A helical minibinder against flagellar assembly factor FliW

The binder covers a patch of Verrucomicrobiota FliW where hydrophobic and aromatic side chains on strands are bordered by loops and a short helix, with acidic residues at the rim. The binder has 93 residues and five helices. All structures and binding outcomes here are computer predictions, and none has been measured.

Target sequence: MNTCATIEAVEATDVSDLEPLPVQSENVIQFPLGILGFEKIKRFALLESPQELPFRWLQVIDQPNLAFLVLPATQFLPSYQPDVPADDVKFLGISQPEDALLFNIVTLRPGGVSTVNLKGPVVINRFTLKAKQVVLANAAEYSVQHPLTKTI

Starting binder sequence: MFFEEVNKEVEKLFKENPKEKYTKEDLSKFLNEIFKGQGFEGSYIAIEAFKRIYEKYGMTKDNLKYLKKKISKKSKKYPSLKFAFLEFLKEIQ

Folding the sequences together gives this model.
């Protein structure tokens, strides 16, 4: 008669006991406009682990179980030449290319084909830690679902 | 290997460790064995293996609690393990 198995699955309350990952204060990054689909979330931490480079996590500080996987595609795709719009450069206070860190959001599909968003990277001013997800001026040249291969 | 090989690595793991049931100790062994090779993908190989164990045999609340503790500790070095495990927990709810 009863759905006791359903009750057990719902009671996977084990999620509530997972400890937050440590956040280093110098890695707190401000996104005044958030990220696409998450516009109200403003504060992120960039989590780095040597064992996982070149991948990094942008973890939502106020919801530490929510994070975006990123990688710097410019370092691995020679044909990727992102053209950040002038208004975004001004908004971020970027004066020289060296002021900017550029990260691309990865969509993981374990067992399938993971992809990287080459159209809408995250750009971070390395000195002010102000960031924005931009739409590239040359976005038409790139895919939001570029296949992530072994050669990266 | 970037994620395309996850299923192949998971199948290799079970082929090298054939059992009809998997205990807490077996789950811990899988975690340790996978991370000898290390790397970002190890987190997803581990979680896919646990997903297959759950789907075929189930997992008790006690095994899930045990696994959560082991994952929390290892996630300090491998943040991807935490995030992969959270996705697994969402799938089994």
């Amino acid at each position: 008669m009863n759905t006791c198995a359903t009750i057990e699955a719902v009671e996977a309350t084990d999620v509530s006991d997972l400890e937050p990952l440590p956040v280093q204060s110098e890695n707190v990054i401000q996104f005044p406009l958030g990220i696409l689909g998450f516009e109200k979330i403003k504060r992120f931490a960039l989590l780095e682990s040597p064992q996982e480079l070149p991948f990094r996590w942008l973890q939502v500080i106020d919801q530490p179980n929510l994070a975006f996987l990123v990688l710097p595609a410019t370092q691995f795709l020679p044909s990727y030449q992102p053209d950040v719009p002038a208004d975004d450069v001004k908004f971020l206070g970027i004066s020289q290319p060296e002021d900017a860190l550029l990260f691309n959001i990865v969509t993981l599909r374990p067992g399938g084909v993971s992809t990287v968003n080459l159209k809408g990277p995250v750009v971070i001013n390395r000195f002010t830690l102000k960031a924005k997800q931009v739409v590239l001026a040359n976005a038409a040249e790139y895919s939001v679902q570029h296949p992530l291969t072994k050669t990266i | 290997m970037f994620f395309e090989e996850v299923n192949k690595e998971v199948e290799k793991l079970f082929k090298e460790n054939p059992k009809e049931k998997y205990t807490k100790e077996d789950l811990s062994k899988f975690l340790n064995e996978i991370f000898k090779g290390q790397g970002f993908e190890g987190s997803y190989i581990a979680i896919e293996a646990f997903k297959r164990i759950y789907e075929k045999y189930g997992m008790t609340k006690d095994n899930l609690k045990y696994l959560k503790k082991k994952i929390s500790k290892k996630s300090k070095k491998y943040p991807s393990l935490k995030f992969a495990f959270l996705e697994f927990l969402k799938e089994i709810q």

Each mutant is built on the best design so far, called the parent, and compared with it.

Mutant 1. Relative to the parent, S72->L with S80->R makes a far poorer predicted binder, with no reliable docked structure. Binder S72, in helix 4, only grazes target L18 and E19. Binder S80, in helix 5, hydrogen-bonds to target E52 and W57 and rests against the tryptophan. Arginine may be too long for that spot, although the effects of the two swaps cannot be separated.

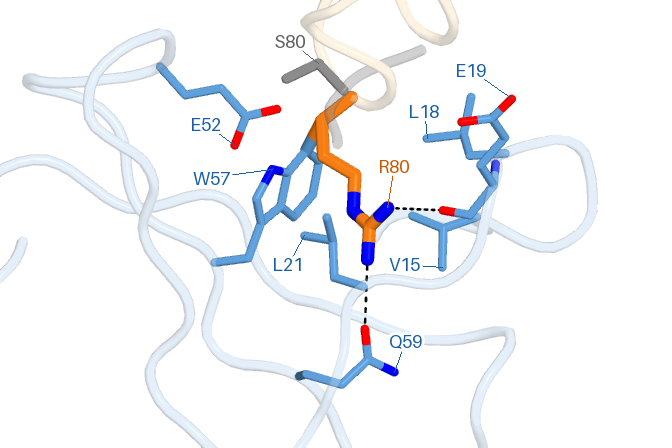
Binder S80->R near target E52, W57 and Q59, with the old side chain gray, the new one orange and target residues blue. Only one of the repeated predictions is pictured each time, with dashes for its possible hydrogen bonds; some don't hold up in repeat predictions, and the text doesn't count them.

Mutant 2. The binder bearing S28->A is predicted to underperform the parent by a wide margin, and its placement becomes uncertain. S28 lies in helix 2 and has no lasting contact with FliW, so the contacts do not explain the loss.

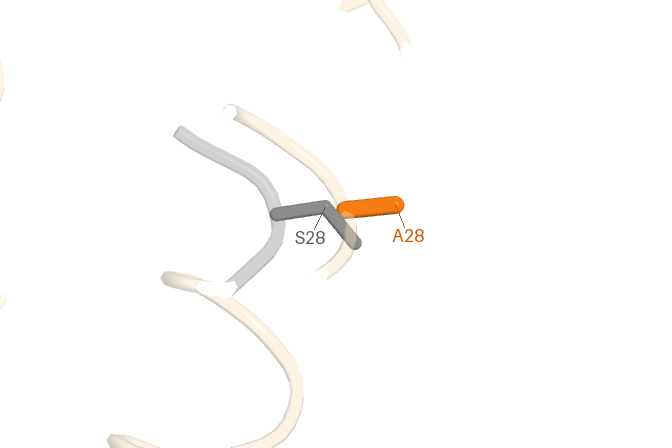
Binder S28->A, with no target residue near enough to show.

Mutant 3. If S75->F and F83->L are introduced, the predicted verdict is severe impairment, without a dependable binding mode. Binder S75, in helix 4, brushes target L21, while F83 in helix 5 nestles among target L21, W57, N65 and A67. Leucine may fill this largely hydrophobic site less well than a flat ring, or the new phenylalanine at 75 may crowd the interface.

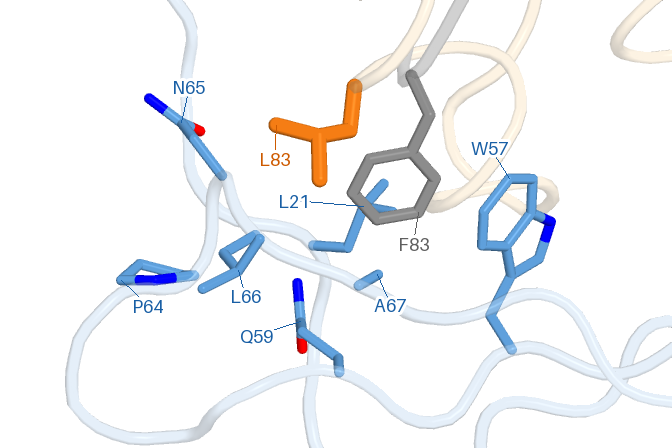
Binder F83->L, overlaid on the parent's pose, among target L21, W57, N65 and A67.

Mutant 4. The P79->M variant is expected to associate far less readily than the parent, and no convincing complex forms. Binder P79 lies against target S49 at the start of helix 5. Proline's rigid ring plausibly sets up the turn that presents neighboring S80, which flexible methionine would not do.

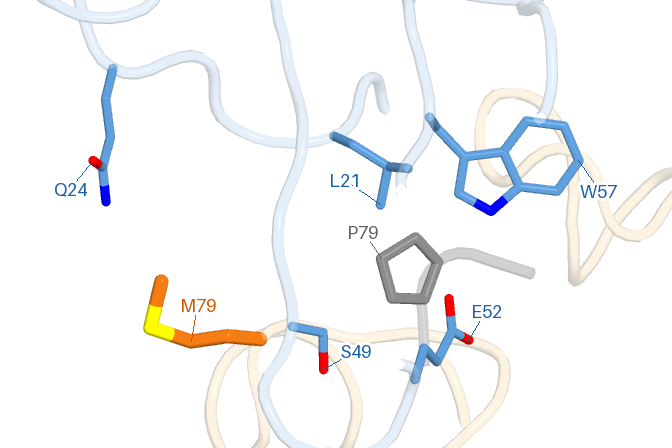
Binder P79->M, overlaid on the parent's pose, near target S49, E52 and W57.

Mutant 5. Against FliW, the variant with K82->R and F83->W performs worse than the parent in prediction. In helix 5, binder K82 lies on target L21 and hydrogen-bonds to N65. Arginine keeps this arrangement and also bonds to the backbone of target E19 and P64. Tryptophan retains the partners of F83 and extends to target Q59, P64 and L66. The added contacts bring no benefit, perhaps because the larger side chains fit less comfortably, but neither swap is tested alone.

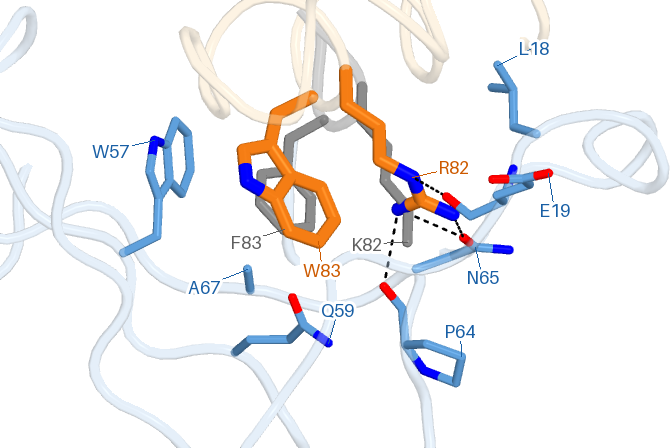
Binder K82->R and F83->W beside target E19, W57, Q59, P64 and N65.

Mutant 6. Predicted affinity after K68->Y and L86->K is sharply reduced, and the docking is unreliable. Binder K68, in helix 4, forms a salt bridge with target D17 and a hydrogen bond to the backbone of D14. Binder L86, in helix 5, sits against target L18 and N65. Removing a positive charge from an acidic loop and placing one against a leucine could each be costly.

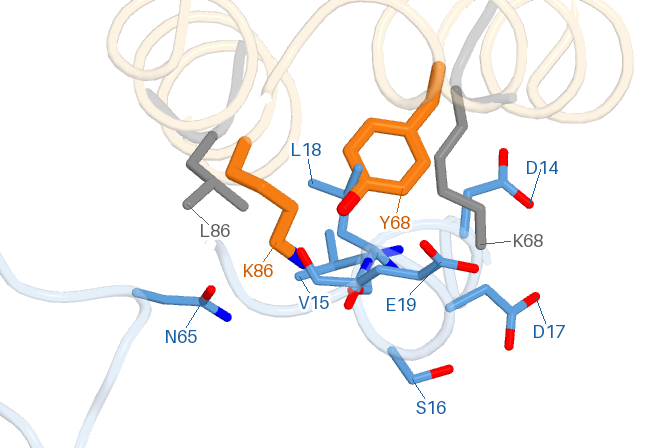
Binder K68->Y and L86->K, overlaid on the parent's pose, near target D14, D17, L18 and N65.

Mutant 7. Compared with the parent, F2->Y with Y78->L gives a much poorer predicted binder that finds no settled position. Binder F2, in helix 1, lies against target F55, T149, K150 and I152, and Y78, in the loop before helix 5, leans on target Q51. The added hydroxyl at 2 may be hard to bury, or the loop may need its aromatic ring.

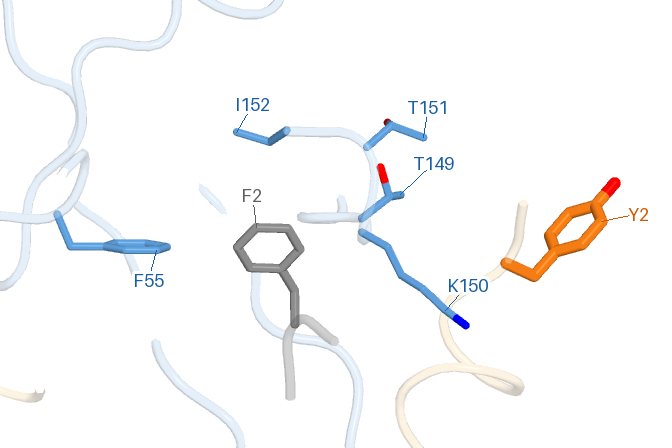
Binder F2->Y, overlaid on the parent's pose, near target F55, T149, K150 and I152.

Mutant 8. The binder bearing E5->D and K82->E is computed to fall far short of the parent, with no trustworthy pose. Binder E5, in helix 1, makes a salt bridge with target K150 that the shorter aspartate may not reach. Glutamate at 82 cannot donate lysine's hydrogen bond to target N65, and it brings negative charge near target E19. Either change could be responsible.

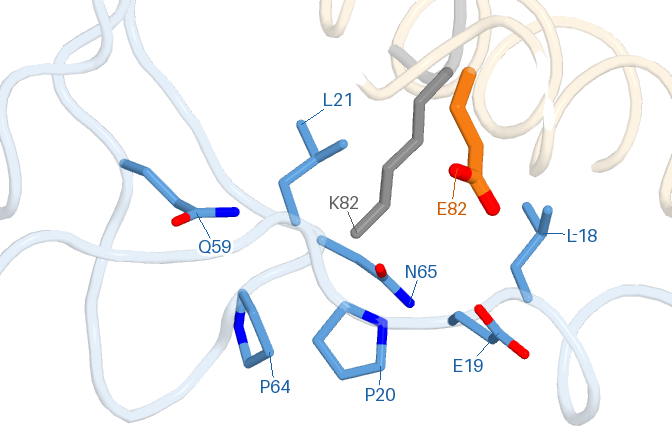
Binder K82->E, overlaid on the parent's pose, near target E19, L21 and N65.

Mutant 9. With S80->Y and K82->Y, the forecast for binding is heavy impairment, and the complex is poorly defined. Bulky rings replace the binder's small link to target E52 and W57 and its flexible link to target L21 and N65. Crowding at the start of helix 5 is a likely cause, though neither position is isolated.

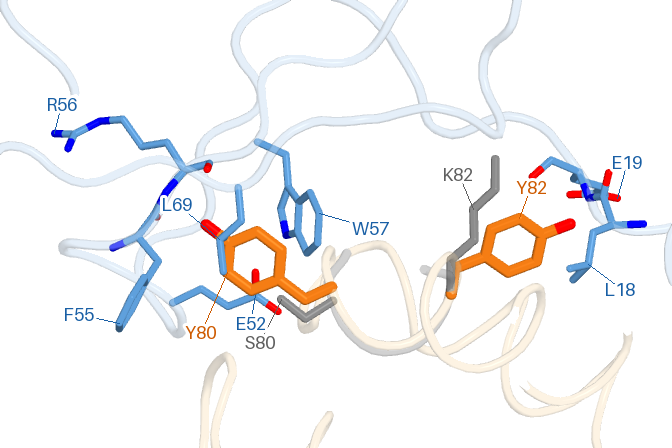
Binder S80->Y and K82->Y, overlaid on the parent's pose, near target L18, E19, E52 and W57.

Mutant 10. The L64->D variant is modelled as associating much less readily than the parent, with no clear docking. Binder L64, in helix 4, has no persistent target contact to account for this. Aspartate might destabilize the helix or be repelled by nearby target D14.

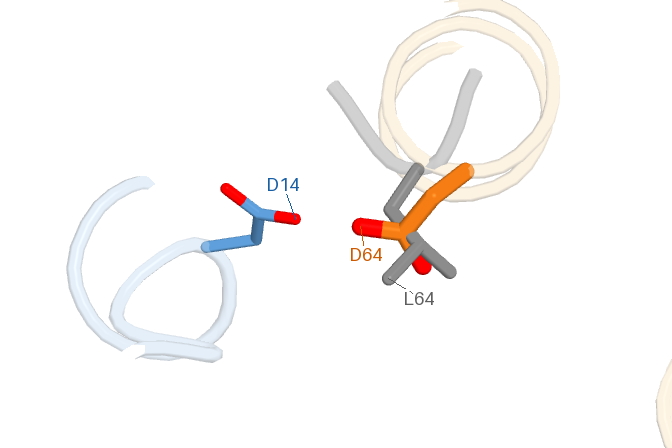
Binder L64->D, overlaid on the parent's pose, near target D14.

Mutant 11. Against FliW, the S72->N variant is predicted to perform better than the parent. Where binder S72 only skims target L18 and E19, asparagine packs against both and hydrogen-bonds to the backbone of D17 and E19. Its amide plausibly suits a loop whose backbone is free to take partners. The binder also shifts, bringing its F2 onto target L108, its L64 onto V10 and its K68 into a salt bridge with D14, so the gain may not be purely local. This mutant becomes the parent.

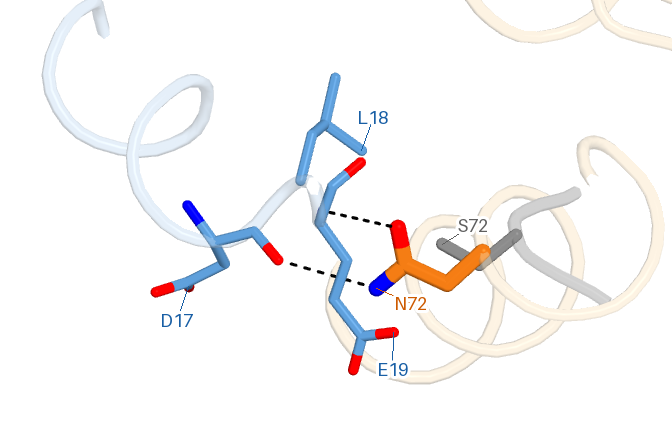
Binder S72->N beside target D17, L18 and E19.

Mutant 12. Expected affinity after S43->N and S80->P is greatly reduced, and no credible pose remains. Binder S43, in helix 3, makes only glancing contact with target E52. Proline at 80 has neither the hydroxyl nor the backbone NH with which serine can bond to target E52 and W57. That loss is a plausible cause, but the larger residue at 43 may contribute.

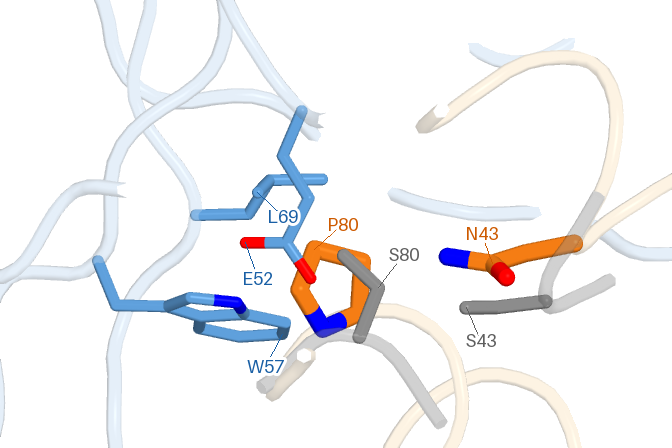
Binder S43->N and S80->P near target E52, W57 and L69.

Mutant 13. Relative to the parent, A49->L with N63->I makes a better predicted binder. Neither position, in helices 3 and 4 respectively, holds a contact with FliW before or after. Binder L64 and I92 even leave target V10, and K68 stops packing against target D14. The contacts do not explain the gain, though more hydrophobic side chains might firm up the binder's fold. Both swaps join S72->N in the new parent.

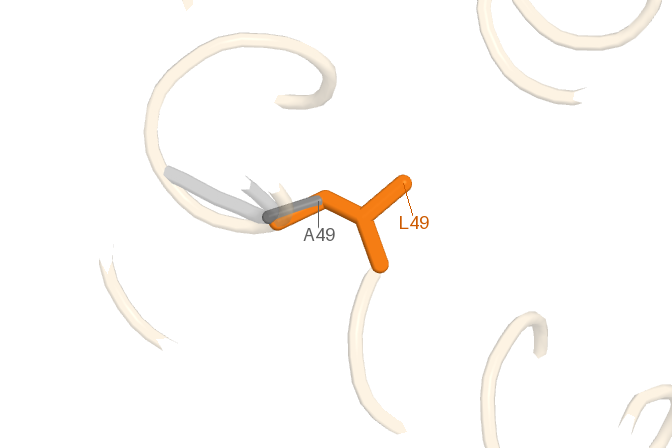
Binder A49->L, with no target residue within drawing range.

Mutant 14. The binder bearing L89->M is predicted to perform about like the parent. In this parent, L89 in helix 5 just reaches target D14, whereas methionine settles on target V15. This peripheral contact appears to add little, and the swap is not kept.

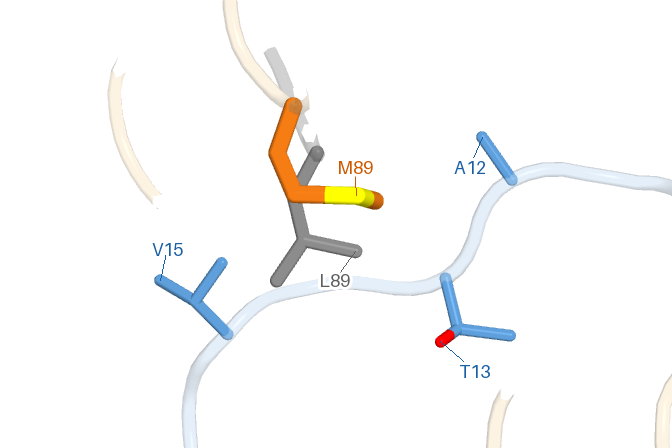
Binder L89->M near target A12, T13 and V15, with the parent overlaid on the mutant's pose.

Mutant 15. If E5->D and F40->W are introduced, the computed result is strong impairment. Binder E5, by now only faintly in touch with target K150, loses that contact as aspartate. Binder F40, in helix 3, lies on target E52, F55 and L69. Tryptophan keeps E52 and F55 but loses L69, and binder F2 comes off target L108. The larger ring may seat poorly, although E5->D cannot be ruled out as the cause.

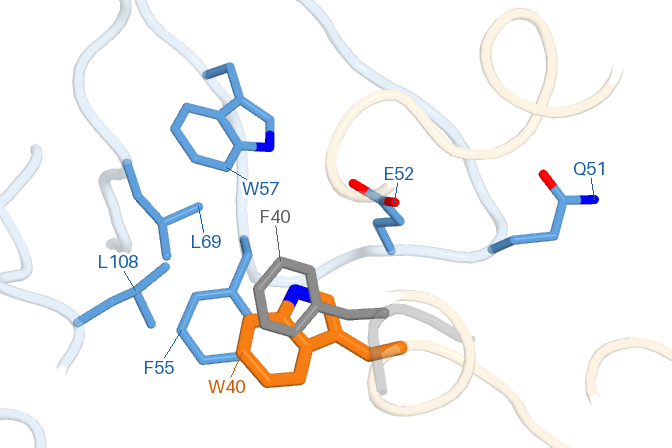
Binder F40->W near target E52, F55, L69 and L108.

Mutant 16. The Y44->V variant is predicted to associate far less readily than the parent. Binder Y44, in helix 3, covers target L108, while valine makes no steady contact. Binder F2 also leaves L108 and F3 leaves target R109. Binder F40 picks up L108 and F83 picks up target Q59, without making up the loss. Tyrosine's reach probably holds the aromatic cluster around L108 together.

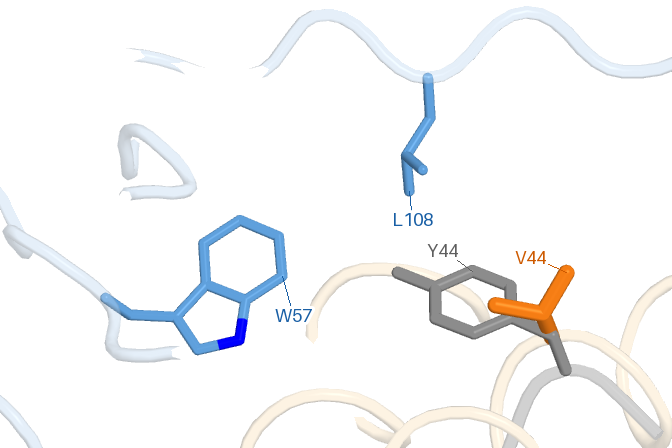
Binder Y44->V near target W57 and L108.

The best design overall is mutant 13, which carries A49->L, N63->I and S72->N. Its predicted binding is far better than that of the starting design, and its interface is modelled with confidence.

Final binder sequence: MFFEEVNKEVEKLFKENPKEKYTKEDLSKFLNEIFKGQGFEGSYIAIELFKRIYEKYGMTKDILKYLKKKINKKSKKYPSLKFAFLEFLKEIQ

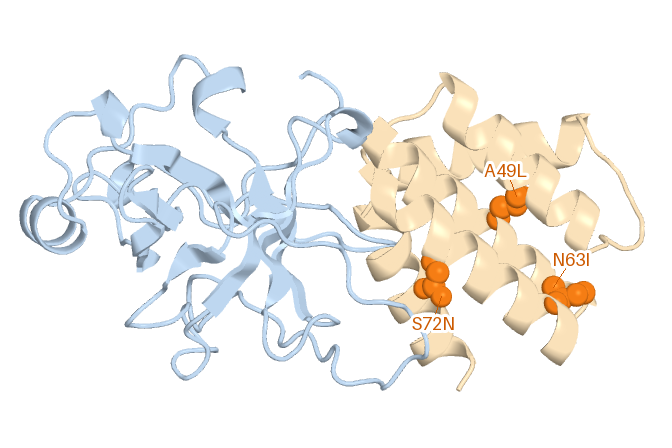
The final complex, with FliW pale blue, the binder pale orange and the side chains changed from the start as orange spheres.

For this target, the predictions favor aromatic side chains on the hydrophobic surface: binder F2, F3 and Y44 around target L108, F40 on F55 and L69, and F83 among L21, L47, W57 and A67. Binder F85 and L86 add hydrophobic cover over target L18. At the start of helix 5 they favor rigid P79 and small, hydrogen-bonding S80 facing target E52 and W57, with K82 reaching P64 and N65. Along the acidic loop they favor a positive charge at binder 68 for target D17 and an asparagine at 72 for the backbone of E19. Away from the interface, binder L49 and I63 are favored as a pair.

The single swaps argue against shortening binder Y44, replacing P79 with methionine, putting an acid at 64 or changing S28 to alanine. Replacing S80 or K82, or resizing F40 or F83, also looks unfavorable, though that evidence comes only from paired swaps.